# Side-chain swaps in an antibody Fv against HlyU

The starting design is an antibody Fv modelled against the bacterial transcriptional activator HlyU. Its heavy chain lies across the target's strands and an adjoining loop, while its light chain sits mainly against a helical region.

Target: MSFLKSLFGGRKPAEDRPPAETGRIEHNGFVIIARPYKVGGEYQTAGLITREIGGVLREHGFVRAERHGTLEAAGDYSLTKGRQIVDQLGERLFD

Starting design: VH: QVQLVQSGAEVKKPGSSVKVSCKASGYDLSDYLTSWVRQAPGQGLEYLGYIFTAMALRNYNEKFKGRVTITADKSTSTAYMELSSLRSEDTAVYYCARDFNFIDDPESEYVWGQGTMVTVSS VL: DVVMTQSPLSLPVTLGQPASISCRSSQSLVNDDGNNLLNWFQQRPGQSPRRLIYKASNRDSGVPDRFSGSGSGTDFTLKISRVEAEDVGVYYCMQSFRFLSTFGQGTKLEIK

Folding the sequences together gives this model.
Amino acid sequence: MSFLKSLFGGRKPAEDRPPAETGRIEHNGFVIIARPYKVGGEYQTAGLITREIGGVLREHGFVRAERHGTLEAAGDYSLTKGRQIVDQLGERLFD
Amino acid sequence: QVQLVQSGAEVKKPGSSVKVSCKASGYDLSDYLTSWVRQAPGQGLEYLGYIFTAMALRNYNEKFKGRVTITADKSTSTAYMELSSLRSEDTAVYYCARDFNFIDDPESEYVWGQGTMVTVSS
Amino acid sequence: DVVMTQSPLSLPVTLGQPASISCRSSQSLVNDDGNNLLNWFQQRPGQSPRRLIYKASNRDSGVPDRFSGSGSGTDFTLKISRVEAEDVGVYYCMQSFRFLSTFGQGTKLEIK
């Protein structure tokens, strides 16, 4: 079977692609990934927090209200916010 | 003016599929969650899942996983919910909604479509 | 799943009197910034739901000030200070803290 057939055989095609990762850190056993995205000339605070639990990668996406004038500022803030989420929620993040 | 307009009512046979459309206007569909919720006659609200194209995220209620597919077309500003292998208990009004569960923006509207009645009868 | 439990499920109220609806969650709805991610919706007969309250206590735009939300953590309340005829309908709480978003069973408000 060709790779094109495997892309469409029995699964839904992807509709979009995620924003570019601007940075990532490990914090307390979680991986925090910054993925700010552009809205109206600014960049939205956004990212993912992941952890492997029982052999399964668990993911938690986050978006917050803060917008920034540069991609770098949004990326840095997204990592900071991700750390805050992990600090406040810990294991509850994936319950 | 934020508005969600859904496709019209449908009558379906058991075992078939339905695809409900939700046309968004007044905002960029990509920037918010589009959620799908249903309500069987005389019953409460039941969450089906969402799509959030800005983050390339989608998720489904496990009760419906395998039967529910949620998609969006950015070029037409339209979200879709498809429910396959229909059963009589899938008879319900299906709503789309603009949701901002991930965005802490108190001025943002939470907006519902008008609902689409899907009747499944043999 | 986060289970949302409303009480009462049926609420007959005399016109002009107060009404109170309780919503309890099976786990805390407090997020990382201290906000309670609890919403209240009103569904009038034959209509789509309409958001009344977000973040437990903030009224949405255009919602009359006779509606108020309170509570934190796992216990939340919607109050109507003076019930009016147009308040007839079903009221739902919904948590938006954790996927899957979940609703309470609904509270049907009627004028007796």
């Amino acid at each position: 079977m060709s790779f094109l057939k495997s892309l469409f055989g029995g699964r839904k095609p992807a509709e979009d692609r995620p924003p570019a990762e601007t940075g990532r850190i490990e914090h307390n056993g979680f991986v925090i990934i910054a993925r700010p995205y552009k809205v109206g000339g600014e960049y939205q605070t956004a990212g993912l927090i992941t952890r492997e639990i029982g052999g399964v990668l668990r993911e938690h996406g986050f978006v917050r209200a803060e917008r920034h004038g540069t991609l770098e500022a949004a990326g840095d803030y997204s990592l900071t916010k991700g750390r805050q989420i992990v600090d406040q929620l810990g294991e509850r993040l994936f319950d | 003016q934020v508005q969600l307009v859904q496709s019209g009512a449908e009558v379906k046979k058991p075992g078939s599929s339905v695809k409900v459309s939700c046309k968004a206007s007044g905002y960029d569909l990509s920037d918010y969650l589009t959620s799908w919720v249903r309500q069987a006659p005389g019953q409460g609200l039941e969450y089906l899942g969402y799509i959030f194209t800005a983050m390339a995220l989608r998720n489904y209620n496990e009760k419906f996983k395998g039967r529910v597919t949620i998609t969006a077309d950015k070029s037409t500003s339209t979200a879709y919910m498809e429910l396959s292998s229909l059963r009589s208990e899938d008879t319900a009004v299906y709503y789309c909604a603009r949701d901002f569960n991930f965005i802490d923006d108190p001025e943002s509207e939470y907006v519902w479509g008008q609902g689409t009645m899907v009747t499944v009868s043999s | 799943d986060v289970v949302m439990t409303q009480s009462p499920l049926s609420l007959p109220v005399t016109l002009g009197q107060p009404a109170s609806i309780s919503c309890r969650s099976s786990q805390s709805l407090v997020n990382d910034d201290g906000n309670n991610l609890l919403n209240w919706f009103q569904q009038r007969p034959g209509q789509s739901p309409r958001r009344l309250i977000y973040k437990a206590s903030n009224r949405d735009s255009g919602v009359p000030d006779r509606f108020s939300g309170s509570g934190s953590g796992t216990d939340f309340t919607l109050k109507i200070s003076r019930v009016e005829a147009e308040d007839v309908g079903v009221y739902y709480c919904m948590q938006s803290f954790r996927f899957l978003s979940t609703f309470g069973q609904g509270t049907k408000l009627e004028i007796k």

All structures and outcomes here are predictions, and none rests on a binding measurement. Numbering is sequential along each chain. Antibody residues are labelled heavy or light, and unlabelled residues belong to the target.

Heavy M55 rests against P19, Y37, A46, G47 and V63, and heavy F52, F102 and I103 also converge on target V63. Light D32 forms salt bridges with R64 and K81, and light F97 meets L89. Each candidate is built from, and compared with, the best design so far, called the template.

## Heavy I51P + heavy A54V

For heavy I51P + heavy A54V, the predicted outcome is a large loss of affinity. In the template, heavy A54 lies against Y37 and heavy I51 has no stable target contact. The candidate cannot be placed reliably, so its contacts are unknown. Proline may distort the start of CDR-H2, or valine may crowd Y37. The template is unchanged.

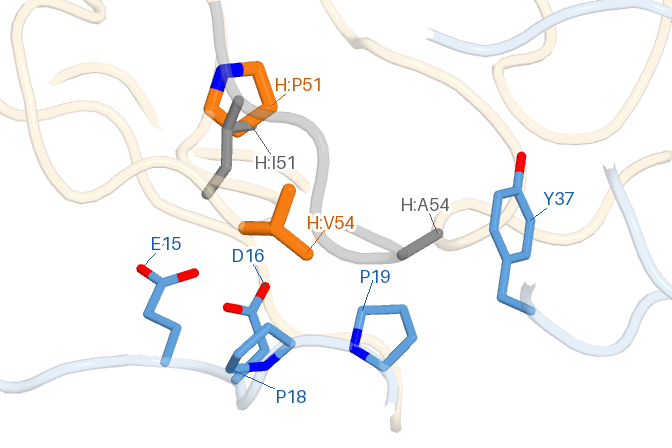
Heavy A54V + heavy I51P laid onto the template's pose near target E15, D16, P18, P19 and Y37, with old side chains gray, new ones orange and target residues blue. The close-ups each come from a single predicted structure, whose polar contacts are dashed; the text goes by what most predictions agree on, which may be fewer bonds.

## Heavy N101P + light N31Y

With heavy N101P + light N31Y, the modelled interaction is reinforced. Neither asparagine engages the target steadily. Light Y31 now hydrogen-bonds to H60 and lies against H60, I85 and L89, while heavy P101 grazes V63. The pose shifts, bringing heavy L57 onto L48 and drawing heavy A56 away from D16 and R17. Tyrosine plausibly suits this mixed polar and hydrophobic patch, although proline may also help by shaping CDR-H3. Both swaps enter the template.

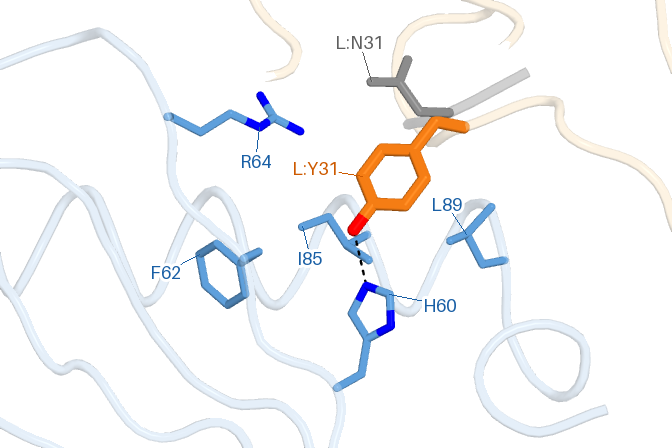
Light N31Y with target H60, F62, R64, I85 and L89.

## Light D32L + light F99R

The predicted interaction between the target and the light D32L + light F99R variant suffers. Light L32 still meets I85 and Q88 but gives up the salt bridge to R64. Light R99 trades aromatic contact with G61 and F62 for a hydrogen bond to the E59 backbone, and the pose shifts. Either loss could be responsible, and neither swap is kept.

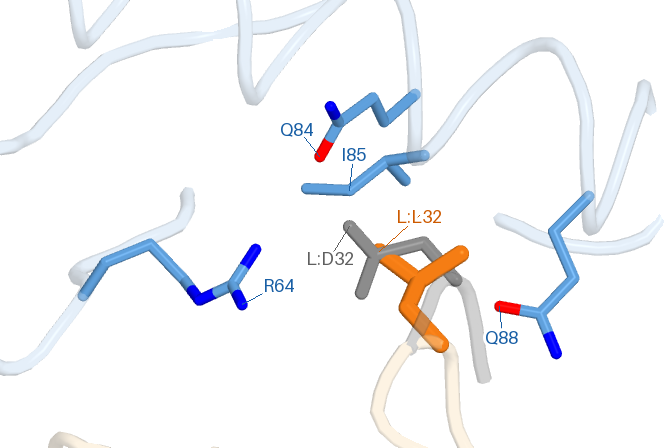
Light D32L with target R64, Q84, I85 and Q88.

## Heavy T53H + heavy P101L + light Y31F

Heavy T53H + heavy P101L + light Y31F gives a steep drop in predicted affinity. No dependable pose emerges. Phenylalanine lacks the hydroxyl that probably links light Y31 to H60, but the bulkier heavy-chain residues could also disturb loops that previously only brush E15 and V63. The candidate is discarded.

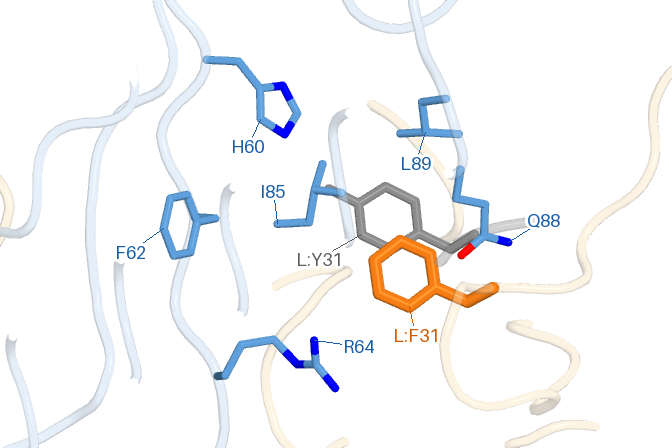
Light Y31F with target H60, F62, R64, I85, Q88 and L89.

## Heavy D31L + heavy T53P

Owing to heavy D31L + heavy T53P, the computed interaction is strengthened. Heavy L31 loses a backbone hydrogen bond to Y37 but covers V39 as well as Y37, a nonpolar surface likely to prefer leucine over aspartate. Heavy P53 drops a faint contact with E15, so any contribution from it may come through loop shape. Light S28 also loses a hydrogen bond to R92. Both swaps are carried forward.

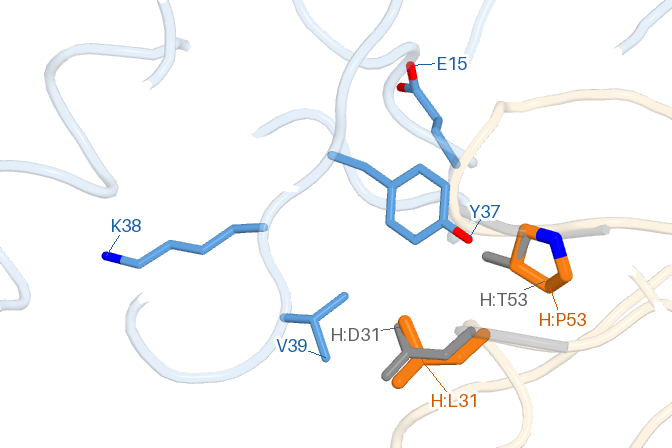
Heavy D31L + heavy T53P with target E15, Y37, K38 and V39.

## Heavy I103M + light Q27D

The modelled interaction with the heavy I103M + light Q27D variant is essentially unaffected. Heavy M103 leaves R64 and only skims Q44. Light D27 loses the hydrogen bond to the D95 backbone. These contacts appear dispensable, and the template stands.

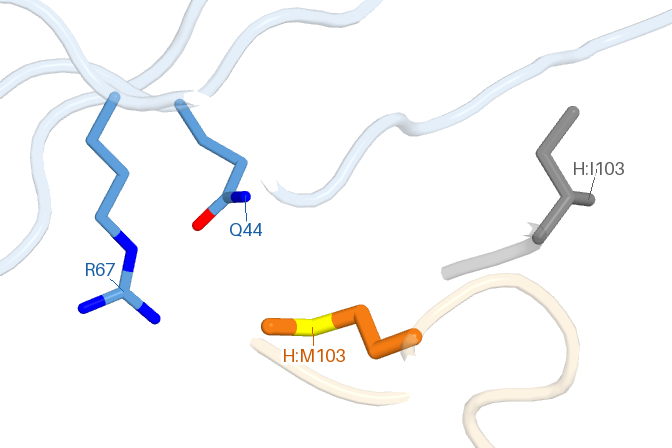
Heavy I103M with target Q44 and R67, the template laid onto the candidate's pose.

## Heavy P101N + light Y31D

For heavy P101N + light Y31D, the prediction is a large loss of affinity. Light D31 retains only a glancing contact with L89, abandoning H60 and I85, and heavy N101 has no steady partner. Heavy-chain contacts with Y37, R35 and L48 also go, although light D32 regains K81. A short, charged side chain seems a poor replacement for tyrosine here, but the removal of proline may share the blame. Neither swap is retained.

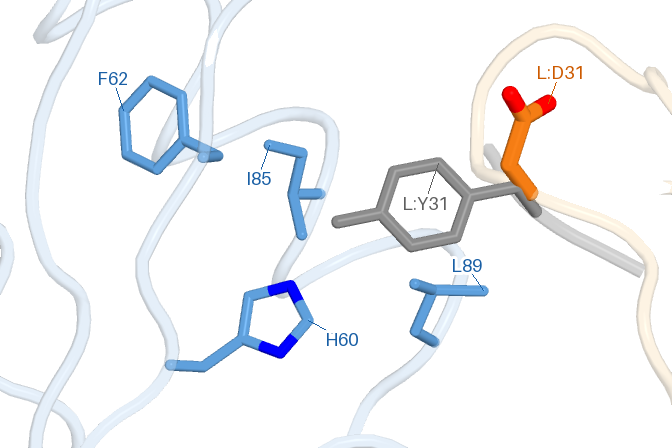
Light Y31D with target H60, F62, I85 and L89.

## Light Q27R + light S28Q

After light Q27R + light S28Q, the predicted interaction is largely undisturbed. Light R27 adds a salt bridge to D95, while light Q28 stays against R92 without the former backbone hydrogen bond. Light F97 and light R98 also lose contacts with R92. Gains and losses may cancel, and the template stays.

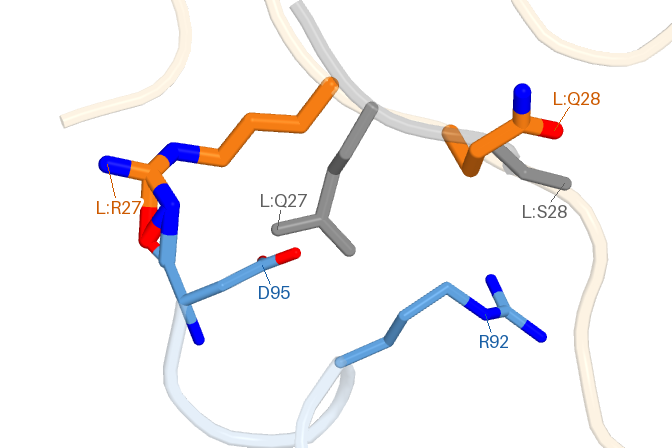
Light Q27R + light S28Q with target R92 and D95.

## Heavy F102Q + light Y31H

The computed interaction with the heavy F102Q + light Y31H variant weakens. Heavy F102 spreads over Q44, V63, R64 and A65, whereas glutamine only hydrogen-bonds to R64. Light H31 also turns to R64, leaving H60, I85 and L89. The new polar contacts apparently fail to repay the lost packing, and the candidate is set aside.

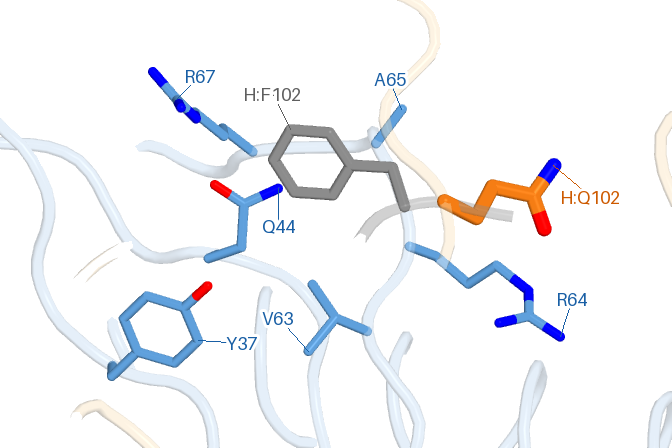
Heavy F102Q with target Y37, Q44, V63, R64, A65 and R67.

## Light R98K + light F99W

Light R98K + light F99W brings no clear change in predicted affinity. Light R98 hydrogen-bonds to the backbone of R92, L93 and D95, which lysine merely brushes. Light W99 keeps G61 and F62 and extends to V63. The larger ring may offset the lost bonds, or both changes may matter little. Neither is adopted.

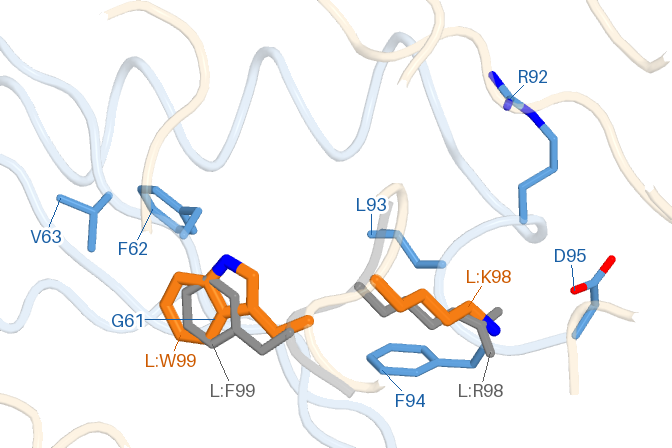
Light R98K + light F99W with target G61 to V63 and R92 to D95.

## Heavy F52H + heavy R58Q

With heavy F52H + heavy R58Q, the modelled interaction holds about steady. Heavy H52 keeps Y37 but releases V63, which heavy M55 picks up. Heavy Q58 loses the salt bridge to D16, suggesting that this charge pair is not essential. The template is unchanged.

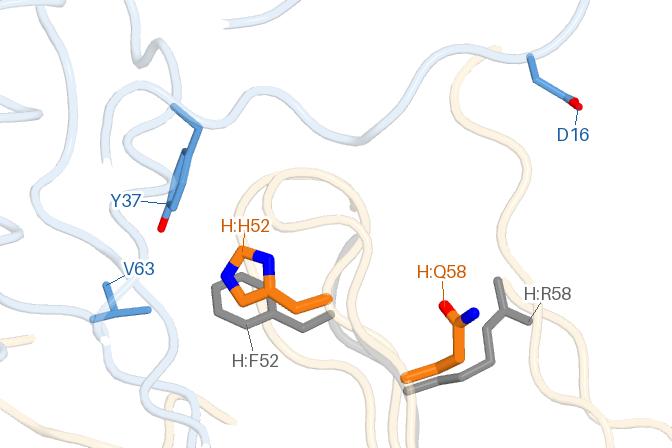
Heavy F52H + heavy R58Q with target D16, Y37 and V63.

## Light D32F + light D33E + light F99W

The predicted interaction between the target and the light D32F + light D33E + light F99W variant benefits. Light F32 adds packing against R64 and Q84 to the existing I85 and Q88 contacts. The salt bridge to R64 passes to light E33, at a previously unengaged position that also gains a backbone hydrogen bond to Q88. Light W99 again reaches V63. Broader packing with the charge pair preserved may explain the gain, though no single swap is isolated. All three enter the template.

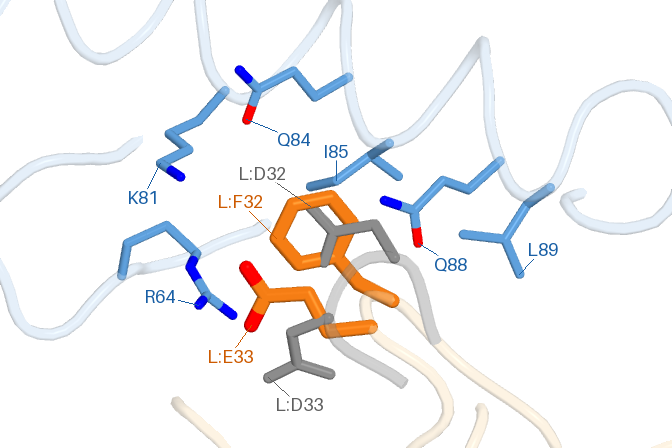
Light D32F + light D33E with target R64, K81, Q84, I85, Q88 and L89.

## Heavy F102N + light R98K

For heavy F102N + light R98K, the expected affinity is about the same. Heavy N102 preserves the contacts with V63, R64 and A65, unlike the earlier glutamine, so fit may matter more here than an aromatic ring. Light K98 loses the hydrogen bond to the L93 backbone without evident cost. The template stands.

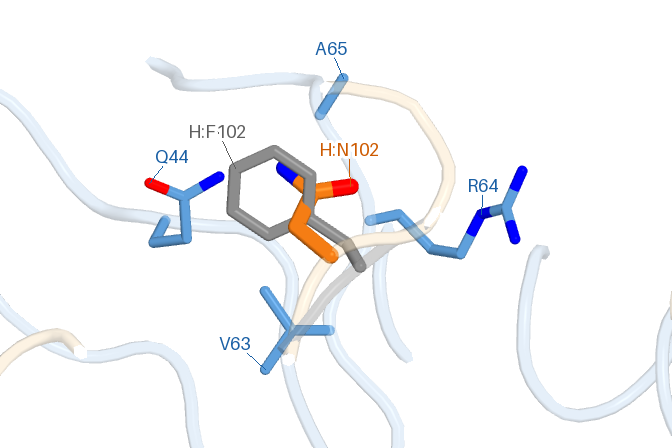
Heavy F102N with target Q44, V63, R64 and A65.

## Heavy F52I + heavy A56R + light F32S

Due to heavy F52I + heavy A56R + light F32S, the computed interaction is severely undermined. In the template, heavy F52 meets Y37 and V63, heavy A56 sits against R17 and P18, and light F32 covers part of the helix. The candidate's placement is too uncertain to reveal a cause. Arginine might clash with or repel R17, and removing both rings could cost packing. None of the swaps is kept.

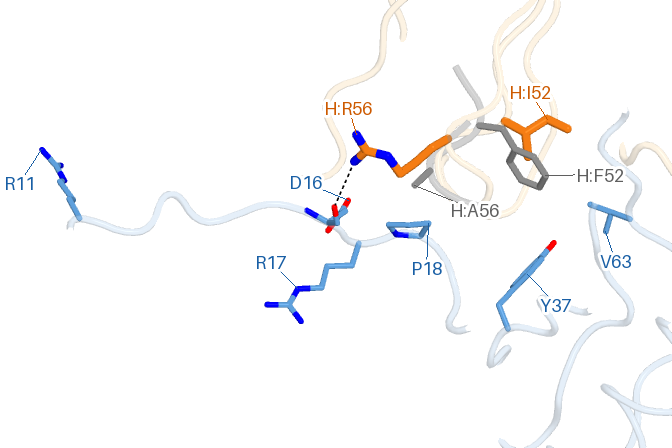
Heavy A56R + heavy F52I with target R11, D16, R17, P18, Y37 and V63.

## Heavy D104E + light F32E + light W99F

The modelled interaction with the heavy D104E + light F32E + light W99F variant is little affected. Heavy E104 keeps its salt bridge to R64 and adds a hydrogen bond to the A65 backbone. Light E32 takes over the R64 bridge from light E33 and still meets I85 and Q88, while light F99 touches only G61. Extra CDR-H3 contacts may balance the reduced aromatic packing. The template is retained.

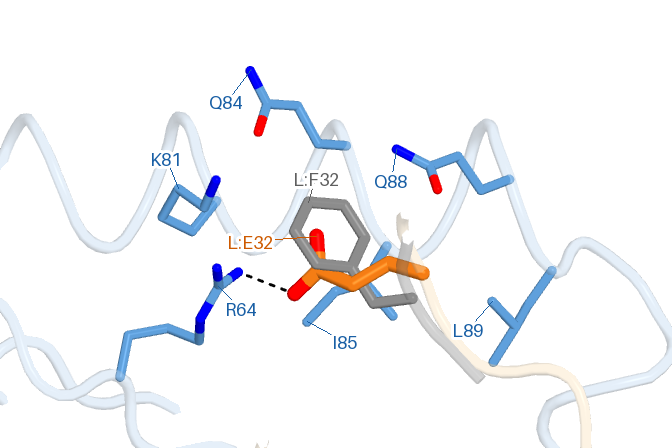
Light F32E with target R64, K81, Q84, I85, Q88 and L89.

## Heavy A54L + heavy R58L + light V30I

Heavy A54L + heavy R58L + light V30I produces a large fall in predicted affinity. Heavy L54 still touches Y37, light I30 keeps its backbone hydrogen bond to R92, and heavy L58 loses the D16 salt bridge. Neighbouring CDR-H2 residues lose contact with Y37, R17 and L48. Because the heavy R58Q candidate tolerates losing the same bridge, added bulk at heavy 54 is a plausible but unproven cause. The candidate is dropped.

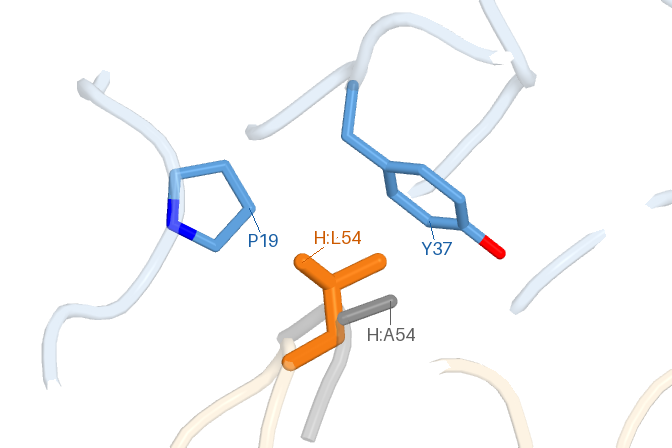
Heavy A54L with target P19 and Y37.

## Final design

The best design carries heavy D31L + T53P + N101P and light N31Y + D32F + D33E + F99W. It is predicted to bind far better than the starting design, and its interface is modelled with confidence.

Final design: VH: QVQLVQSGAEVKKPGSSVKVSCKASGYDLSLYLTSWVRQAPGQGLEYLGYIFPAMALRNYNEKFKGRVTITADKSTSTAYMELSSLRSEDTAVYYCARDFPFIDDPESEYVWGQGTMVTVSS VL: DVVMTQSPLSLPVTLGQPASISCRSSQSLVYFEGNNLLNWFQQRPGQSPRRLIYKASNRDSGVPDRFSGSGSGTDFTLKISRVEAEDVGVYYCMQSFRWLSTFGQGTKLEIK

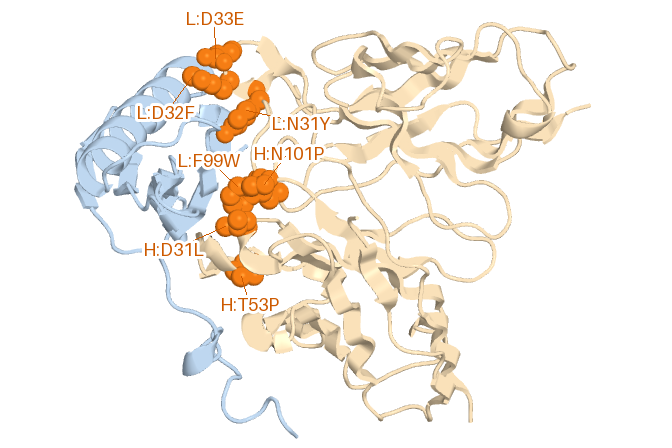
The final complex, with the target pale blue, the binder pale orange and side chains that differ from the start shown as orange spheres.

## What the target favors

On the strands, the predictions favor nonpolar cover: leucine at heavy 31 over Y37 and V39, a ring at heavy 52 against Y37, and phenylalanine or tryptophan at light 99 beside G61 and F62. Toward the helix, they favor tyrosine at light 31, which links H60 to L89. Every candidate replacing it is predicted to bind less well, although each carries other swaps. Prolines at heavy 53 and heavy 101 accompany gains, but their separate effects are unknown.

Target R64 appears to call for acidic partners, supplied by heavy 104 and by light 32 or light 33. Phenylalanine at light 32 suits the I85 and Q88 surface when light E33 supplies that charge. Light 27, light 28, light 98 and heavy 103 appear more tolerant, and heavy 102 accepts asparagine that preserves its packing.

With the caution that all swaps come in combinations, the predictions argue against enlarging heavy A54, placing proline at heavy 51, putting arginine at heavy 56 or light 99, and leaving R64 without an acidic partner in CDR-L1.